User: A site on this Enterobacterales tail fiber protein offers a helix face of small and greasy residues, with acidic groups at either end. How does a binder cover the nonpolar middle while accommodating the charged edges?

The target sequence: MTIYYSPATGGLYPDGEKYNSLPPDAVEITAELYSELINGQSAGKNITQNGSGLPYLSDPVIDHVADAAVMRSGLRAVADAEIAPLQDAVDLGIATDAETAALTEWKKYRVLLNRVDTSAAPEIEWPTQPGERAS

The starting 69-residue minibinder: SDEREFRRLMRLFLDALREKHPEEYAKYMAGKGSYDPEELAVLFYEFLKEEGIKVKRKWFMRFLRELRR

Modelled complex:
């Protein structure tokens, strides 16, 4: 019934009184706190320690510039994948009017995407993808 | 909630990935560093198109954040 947390290992030890050895820094926590910690981790939160060594949930640290760089790279990869078959159709002289128009819109999107300044994160205005309603 | 809906979409995506792209599924399951995030991003975008998801940008951006974790 007694539950322990070790700041040094980050481990949770349910029924810790039944163990022959616990980390020497283990501190007792309530079953209610243990349940909150497990549920919070499942929801994407981190377990962190307060000034007394007791665990609590916190939001993940977000590197907004790194996130924006990944987002721009992913969006660019999508644009490249959309452009390639449309460009092939145009190059072969078999593109429909709709395909030609789509190619232009995706290339415009890619140009605007390459101009995004990720160092301005999190205040970034992402260009609208072709086919998305701006309304 | 949006997180509950995203987790539902992720389960469907991973099922489709396992069926259609088993090597990419295996790389994803092996963990960060074993897969190419750009390749997964394209596959997830195609999944959203195939499912008829109308707010694709919302879920695509959420997916990219998931890969950062």
């Amino acid at each position: 019934m007694t539950i322990y947390y070790s700041p040094a290992t980050g481990g949770l030890y349910p029924d810790g009184e039944k163990y022959n050895s616990l980390p020497p820094d283990a501190v007792e926590i309530t079953a209610e706190l243990y349940s909150e910690l497990i549920n919070g981790q499942s929801a994407g939160k981190n377990i962190t320690q307060n000034g007394s060594g007791l665990p609590y949930l916190s939001d993940p640290v977000i590197d907004h510039v790194a996130d924006a760089a990944v987002m721009r790279s992913g969006l660019r990869a999508v644009a490249d994948a959309e452009i390639a078959p449309l460009q092939d159709a145009v190059d072969l002289g078999i593109a429909t009017d709709a395909e030609t128009a789509a190619l232009t819109e995706w290339k415009k999107y890619r140009v605007l995407l390459n101009r995004v300044d990720t160092s301005a994160a999190p205040e970034i205005e992402w260009p609208t993808q072709p086919g998305e309603r701006a309304s | 909630s949006d997180e509950r809906e995203f987790r539902r979409l992720m389960r469907l995506f991973l099922d489709a990935l396992r069926e259609k792209h088993p090597e990419e599924y295996a790389k994803y399951m092996a963990g960060k560093g074993s897969y190419d995030p750009e390749e997964l991003a394209v596959l997830f975008y195609e999944f959203l198109k195939e499912e008829g998801i109308k707010v694709k940008r919302k879920w695509f951006m959420r997916f990219l954040r998931e890969l950062r974790r």

Model: It uses two helices. From helix 3, Val42 and Tyr45 meet target Val78, while Lys49 pairs with target Glu82. From helix 4, Phe60, Met61 and Leu64 cover the patch around target Met71 and Leu75, and Arg68 pairs with target Asp67. All structures and binding effects here are computed, not measured, and may be mistaken.

User: Call the best design so far the parent, and make every edit on that binder. What do Tyr45Phe and Arg68Phe do in the first round?

Model: The variant ranks far worse, with no reliable placement on the target. It loses a hydroxyl near target Val78 and the salt bridge to target Asp67; either could matter.

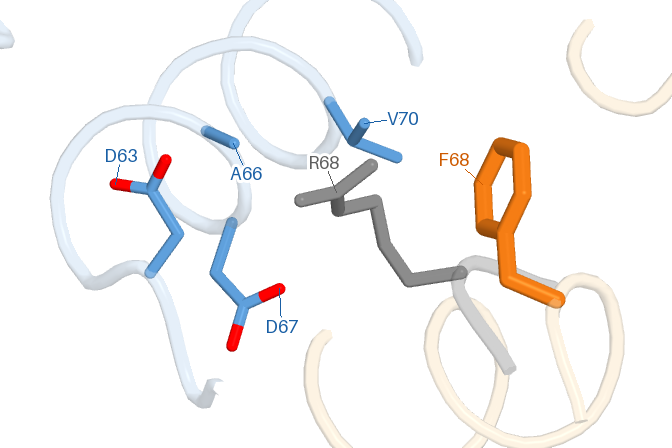
Arg68Phe near target Asp67 and Val70, with the old side chain gray, the new one orange and target residues blue. The close-ups each come from a single predicted structure, whose polar contacts are dashed; the text counts only contacts that most of the models share.

User: What about Val42Ile and Lys49Asn, both on helix 3?

Model: Computed binding drops sharply, and the pose is uncertain. Isoleucine may crowd valine's seat on target Ala77, Val78 and Ala81, while neutral asparagine cannot replace the salt bridge to target Glu82.

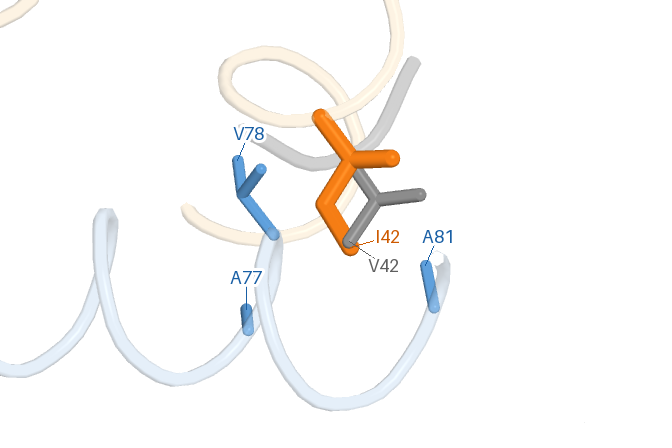
Val42Ile beside target Ala77, Val78 and Ala81.

User: And Met61Val with Leu64Glu, on helix 4?

Model: They are expected to hurt badly. No dependable complex emerges, but valine may fall short of target Met71 and Trp126, and glutamate would put a charge where leucine covers target Met71 and Gly74.

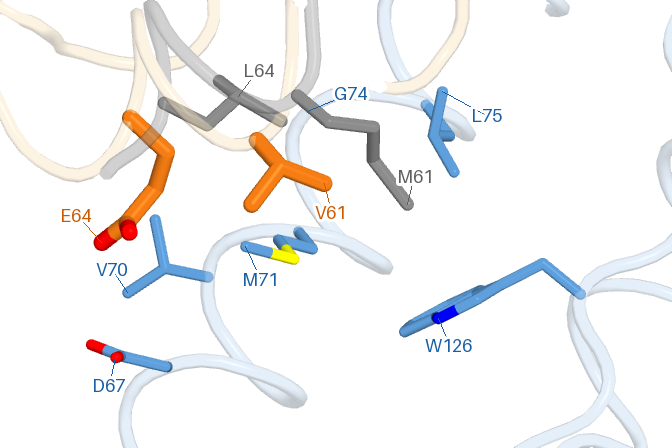
Leu64Glu and Met61Val laid onto the parent's pose, near target Met71, Gly74 and Trp126.

User: How do Phe60Leu and Arg68Leu fare?

Model: This pair ranks far better and becomes the parent. Leu60 keeps the ring's contacts with target Leu75 and Val78 but leaves Gly74. Leu68 gives up the salt bridge and rests against target Asp67 and Val70.

The binder shifts, bringing its Ala41 onto target Gly74 and its Lys56 into a backbone hydrogen bond with target Glu132. The smaller residue at 60 may let the helices settle closer, though neither edit is tested alone.

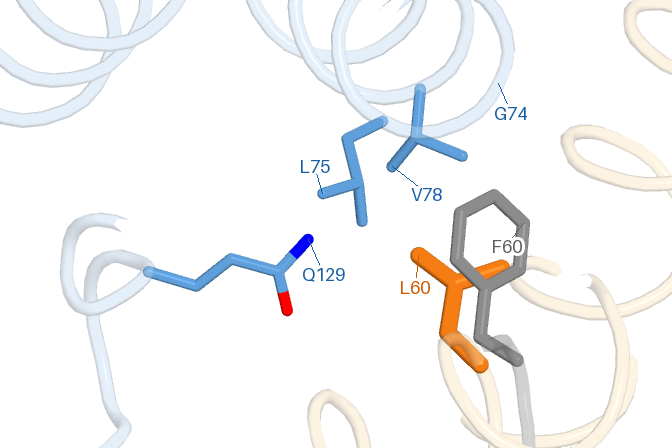
Phe60Leu among target Gly74, Leu75 and Val78.

User: What follows from Glu38Gln and Lys56Gln?

Model: Computed binding goes down. Gln38, on helix 3, preserves the hydrogen bond to target Ser73, but Gln56, on helix 4, loses the backbone bond to target Glu132. That loss, or removing a positive charge near an acid, may be the cost.

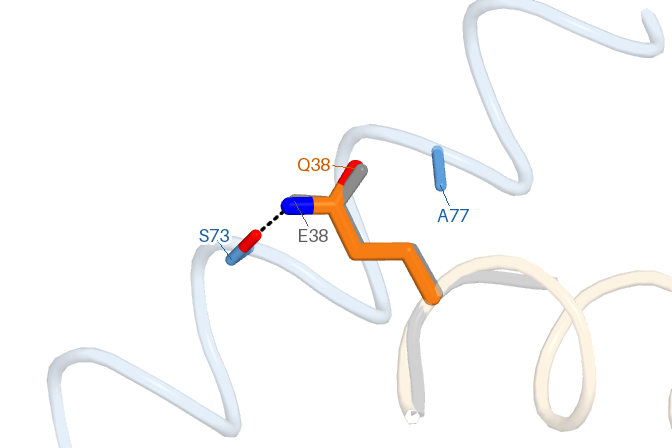
Glu38Gln beside target Ser73 and Ala77.

User: Suppose the edits are Tyr45Glu and Met61Phe.

Model: The result ranks far worse, in a shifted pose. The parent's Tyr45 lies across target Val78, Glu82 and Trp106; glutamate keeps only the Val78 packing and probably repels Glu82. Phe61 trades target Met71 for Leu75.

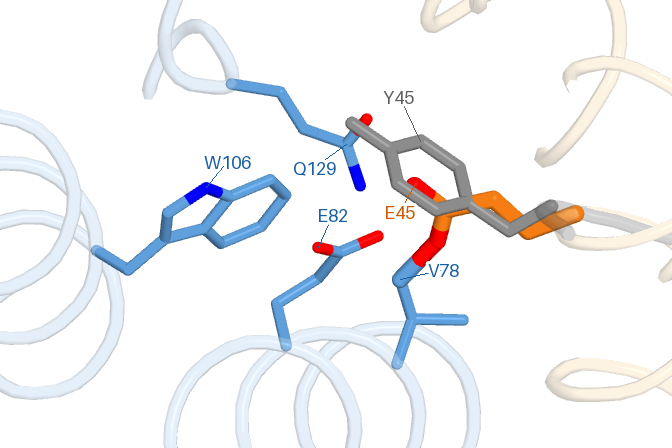
Tyr45Glu near target Val78, Glu82 and Trp106.

User: What happens with Val42Asp and Leu60Phe?

Model: Computed binding falls steeply, leaving no trustworthy pose. Burying aspartate against target Ala77 and Val78 would strip water from a charge, and the restored ring may obstruct the closer fit.

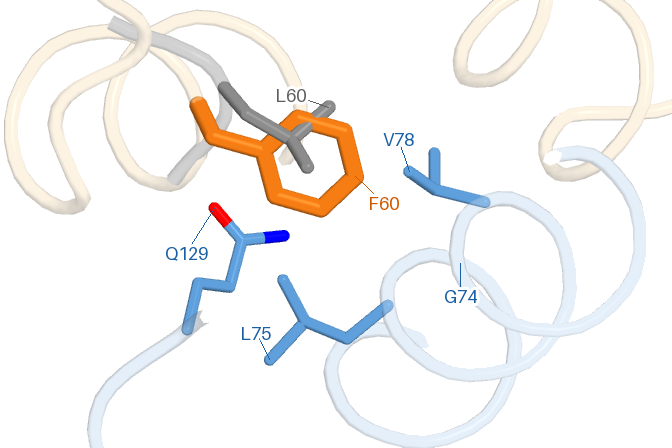
Leu60Phe laid onto the parent's pose, by target Gly74, Leu75 and Val78.

User: And Glu38Tyr with Arg65Val?

Model: Together they are expected to hurt greatly. Tyr38 touches target Ser73 and Gly74 but loses the hydrogen bond, and Val65, on helix 4, no longer reaches target Met71. Binder Ala41 and Tyr45 also lose packing, suggesting a disturbance along helix 3.

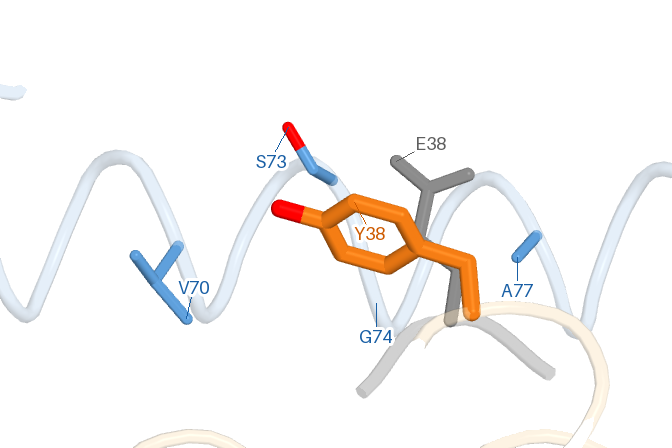
Glu38Tyr near target Ser73, Gly74 and Ala77.

User: Where do Val42Met and Lys56Gln rank?

Model: Far worse than the parent. Met42 retains target Ala77 but leaves Val78 and Ala81, and Gln56 again loses its backbone bond. Compact valine seems to suit this shallow surface, although the two effects cannot be separated.

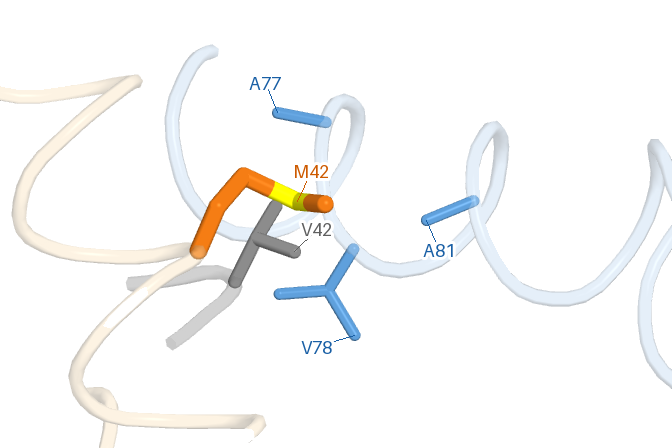
Val42Met against target Ala77, Val78 and Ala81.

User: What do Arg57Gln and Met61Leu do?

Model: Computed binding goes up, and both helix 4 edits carry forward. Arg57 hydrogen-bonds to the target backbone at Trp126 and Pro127; the glutamine amide does so at Pro127 and Gln129. Leu61 keeps target Met71 and Trp126 and adds Leu75, so its branched tip may fill this hydrophobic patch more fully.

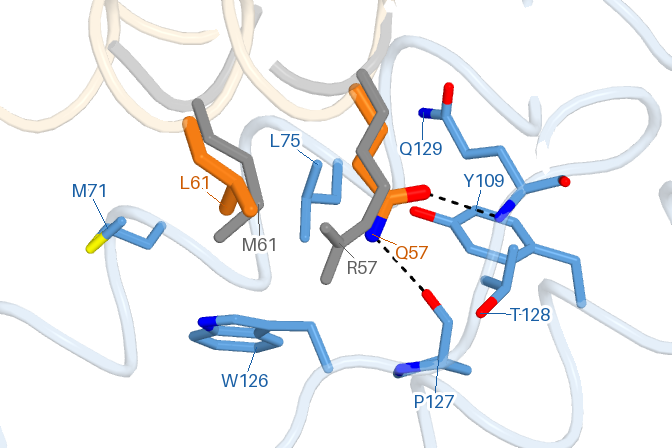
Arg57Gln and Met61Leu with target Met71, Leu75, Trp126, Pro127 and Gln129.

User: How about Lys54Asn, in a loop, with Leu64His?

Model: That variant ranks worse. Position 54 only grazes the target either way. His64 gains target Val70 but loses Leu75, as does binder Leu61. A polar ring is plausibly a poorer cover for this greasy surface.

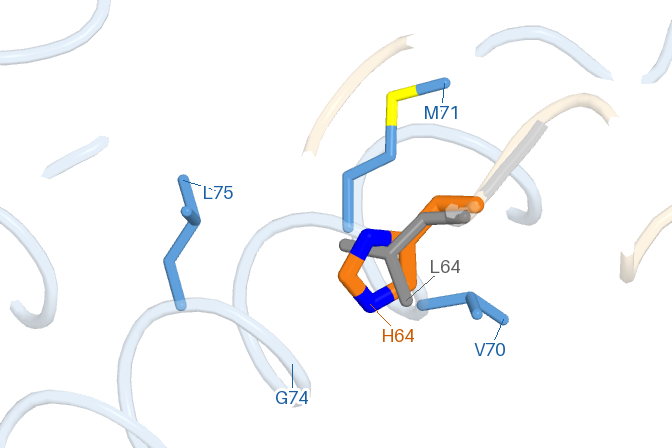
Leu64His near target Val70, Met71 and Leu75, with the parent laid onto the new pose.

User: And Lys49Arg with Leu61Tyr?

Model: Computed binding goes down a long way. Arg49 maintains the salt bridge to target Glu82, while Tyr61 keeps target Met71 and Trp126 but loses Leu75. The ring may be too bulky to sit as leucine does.

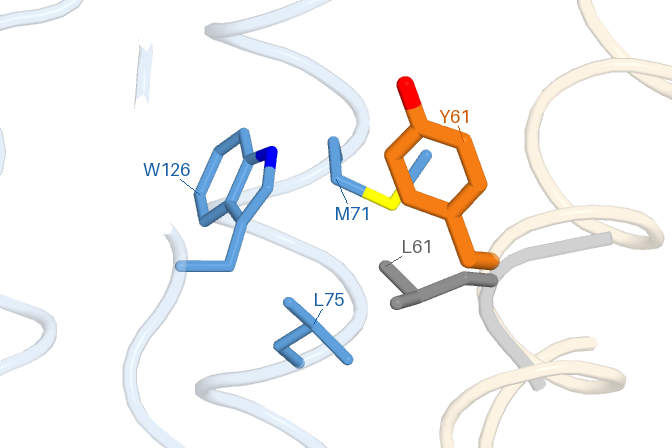
Leu61Tyr among target Met71, Leu75 and Trp126.

User: What is expected of Tyr45Ile and Leu60Phe?

Model: They are expected to hurt severely. Ile45 touches target Ala77 and Val78 but misses tyrosine's packing against target Glu82 and Trp106 and its hydrogen bond to target Gln129. Phe60 returns to target Gly74 as binder Ala41 leaves it, consistent with the ring acting as a wedge.

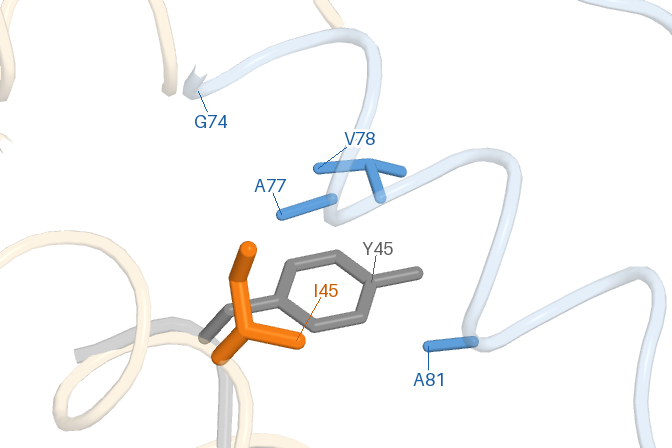
Tyr45Ile by target Ala77 and Val78, with the parent laid onto the new pose.

User: What comes of Lys56Arg and Leu68Ser?

Model: These are expected to help, giving a new parent. Arg56 keeps the backbone bond to target Glu132. Ser68 leaves target Met71 but hydrogen-bonds to Asp67, while binder Arg69 gains a salt bridge to that aspartate and contact with target Ile62. A small hydroxyl-bearing residue may suit this acidic edge.

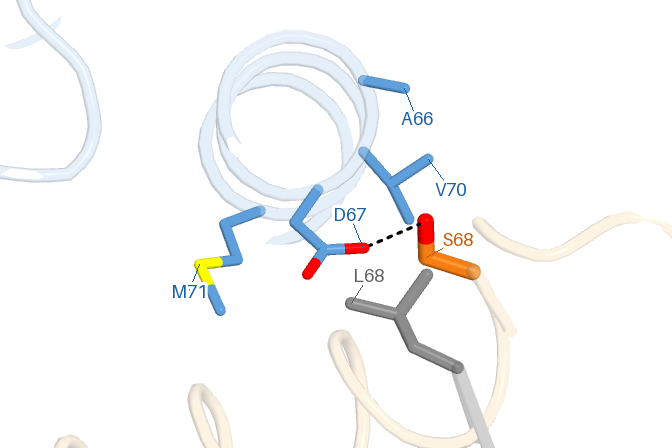
Leu68Ser beside target Asp67, Val70 and Met71.

User: And Glu38Thr with the loop edit Val55Lys?

Model: Computed binding is about unchanged, so the parent stays. Thr38 still lies against target Ser73 and Ala77 without the hydrogen bond, suggesting that bond is dispensable. Position 55 hardly meets the target in either form.

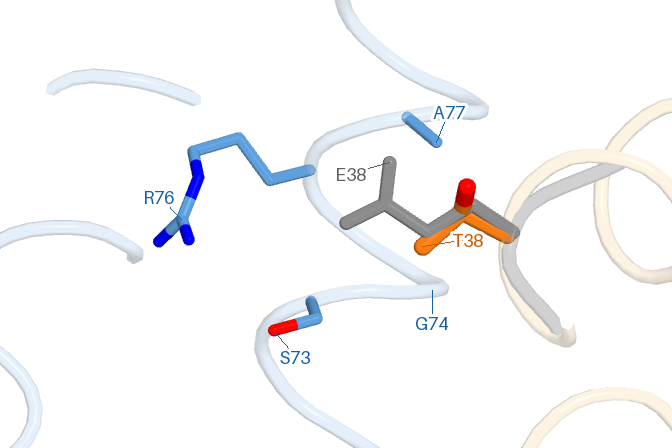
Glu38Thr beside target Ser73 and Ala77.

User: How does a round with Tyr45Met and Lys54Tyr go?

Model: It ranks far worse, and the binder cannot be placed with confidence. Flexible methionine may not replace a flat ring spanning target Val78, Glu82 and Trp106. Lys54 has little contact to lose, but tyrosine could disturb its loop.

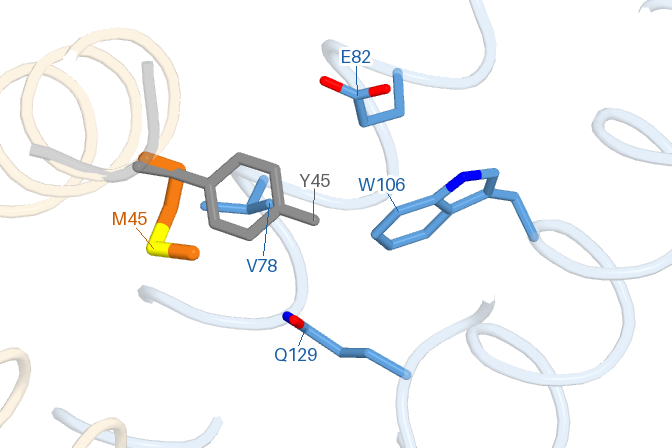
Tyr45Met laid onto the parent's pose, near target Val78, Glu82 and Trp106.

User: What about Glu38Tyr and Leu61Trp?

Model: Computed binding declines sharply. Tyr38 loses the hydrogen bond to target Ser73, and Trp61 loses target Leu75. The binder moves, its Glu3 and Arg7 reaching target Ile38 and Leu12 respectively, perhaps because the large rings do not fit the parent's arrangement.

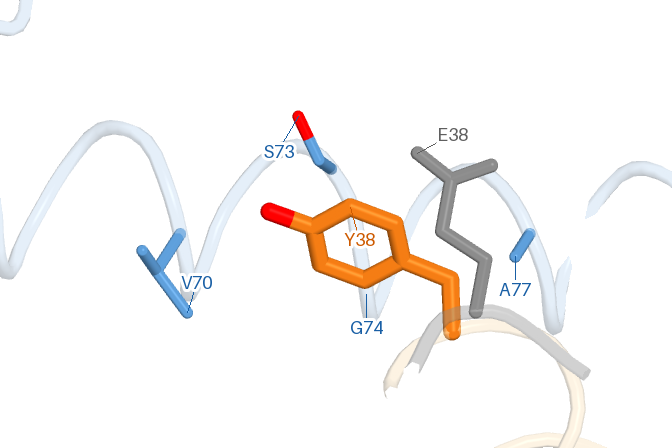
Glu38Tyr near target Val70, Ser73 and Gly74, with the parent laid onto the new pose.

User: And Lys49Glu with Gln57Lys?

Model: The pair ranks far worse, without a credible pose. Glu49 would face a like charge in target Glu82. Lysine's side chain only donates hydrogen bonds, so it may not replace the amide linking target Tyr109 and the Pro127 backbone.

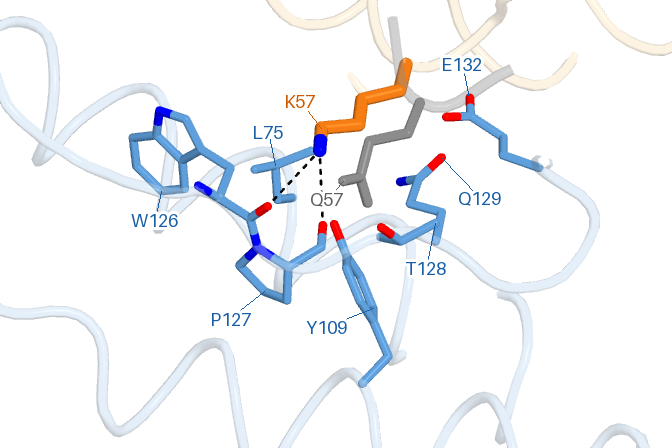
Gln57Lys near target Tyr109, Pro127 and Gln129.

User: What do Leu60Met and Arg69Tyr do?

Model: They are expected to hurt a great deal. Met60 only brushes target Leu75 and Val78, and Tyr69, at the binder's tail, loses the salt bridge to target Asp67 and most contact with Ile62. Both central packing and edge pairing appear to suffer.

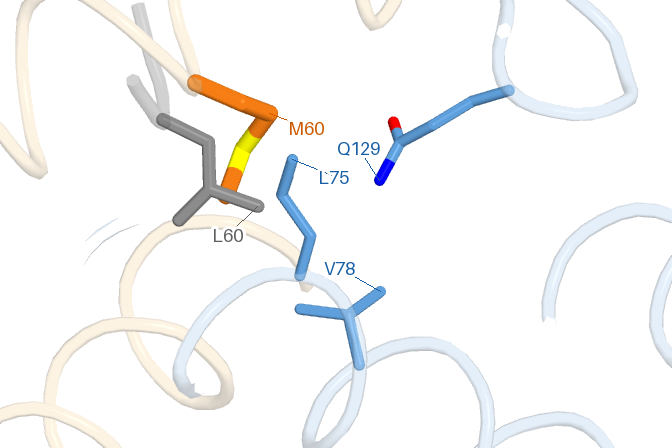
Leu60Met beside target Leu75, Val78 and Gln129.

User: Which design ranks best overall?

Model: The one carrying Lys56Arg, Arg57Gln, Phe60Leu, Met61Leu and Arg68Ser, which ranks far better than the start: SDEREFRRLMRLFLDALREKHPEEYAKYMAGKGSYDPEELAVLFYEFLKEEGIKVRQKWLLRFLRELSR

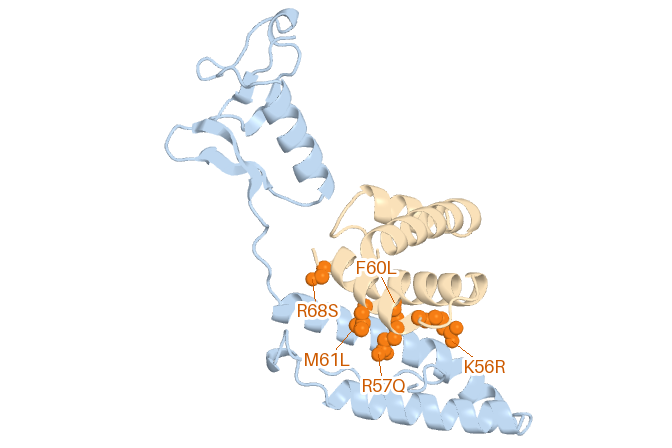
The final complex, with the target pale blue, the binder pale orange and side chains that differ from the start as orange spheres.

User: So what does this target want from a binder?

Model: Because edits come in pairs, each preference is an inference. The predictions favor an aliphatic center: binder leucines at 60, 61 and 64 over target Met71, Leu75, Val78 and Trp126. Helix 3 adds small Ala41 against target Gly74, compact Val42 by target Ala77, and Tyr45 reaching target Trp106.

Around that center, they favor polar partners: Lys49 for target Glu82, Gln57 for the target loop around Pro127, a backbone bond from position 56 to target Glu132, and Ser68 with Arg69 for target Asp67. Binder position 38 accepts glutamate or threonine.

They disfavor aromatic rings at binder positions 38, 60 and 61, replacing Tyr45, polar or charged groups at 42 and 64, and acids at 45 or 49 facing target Glu82.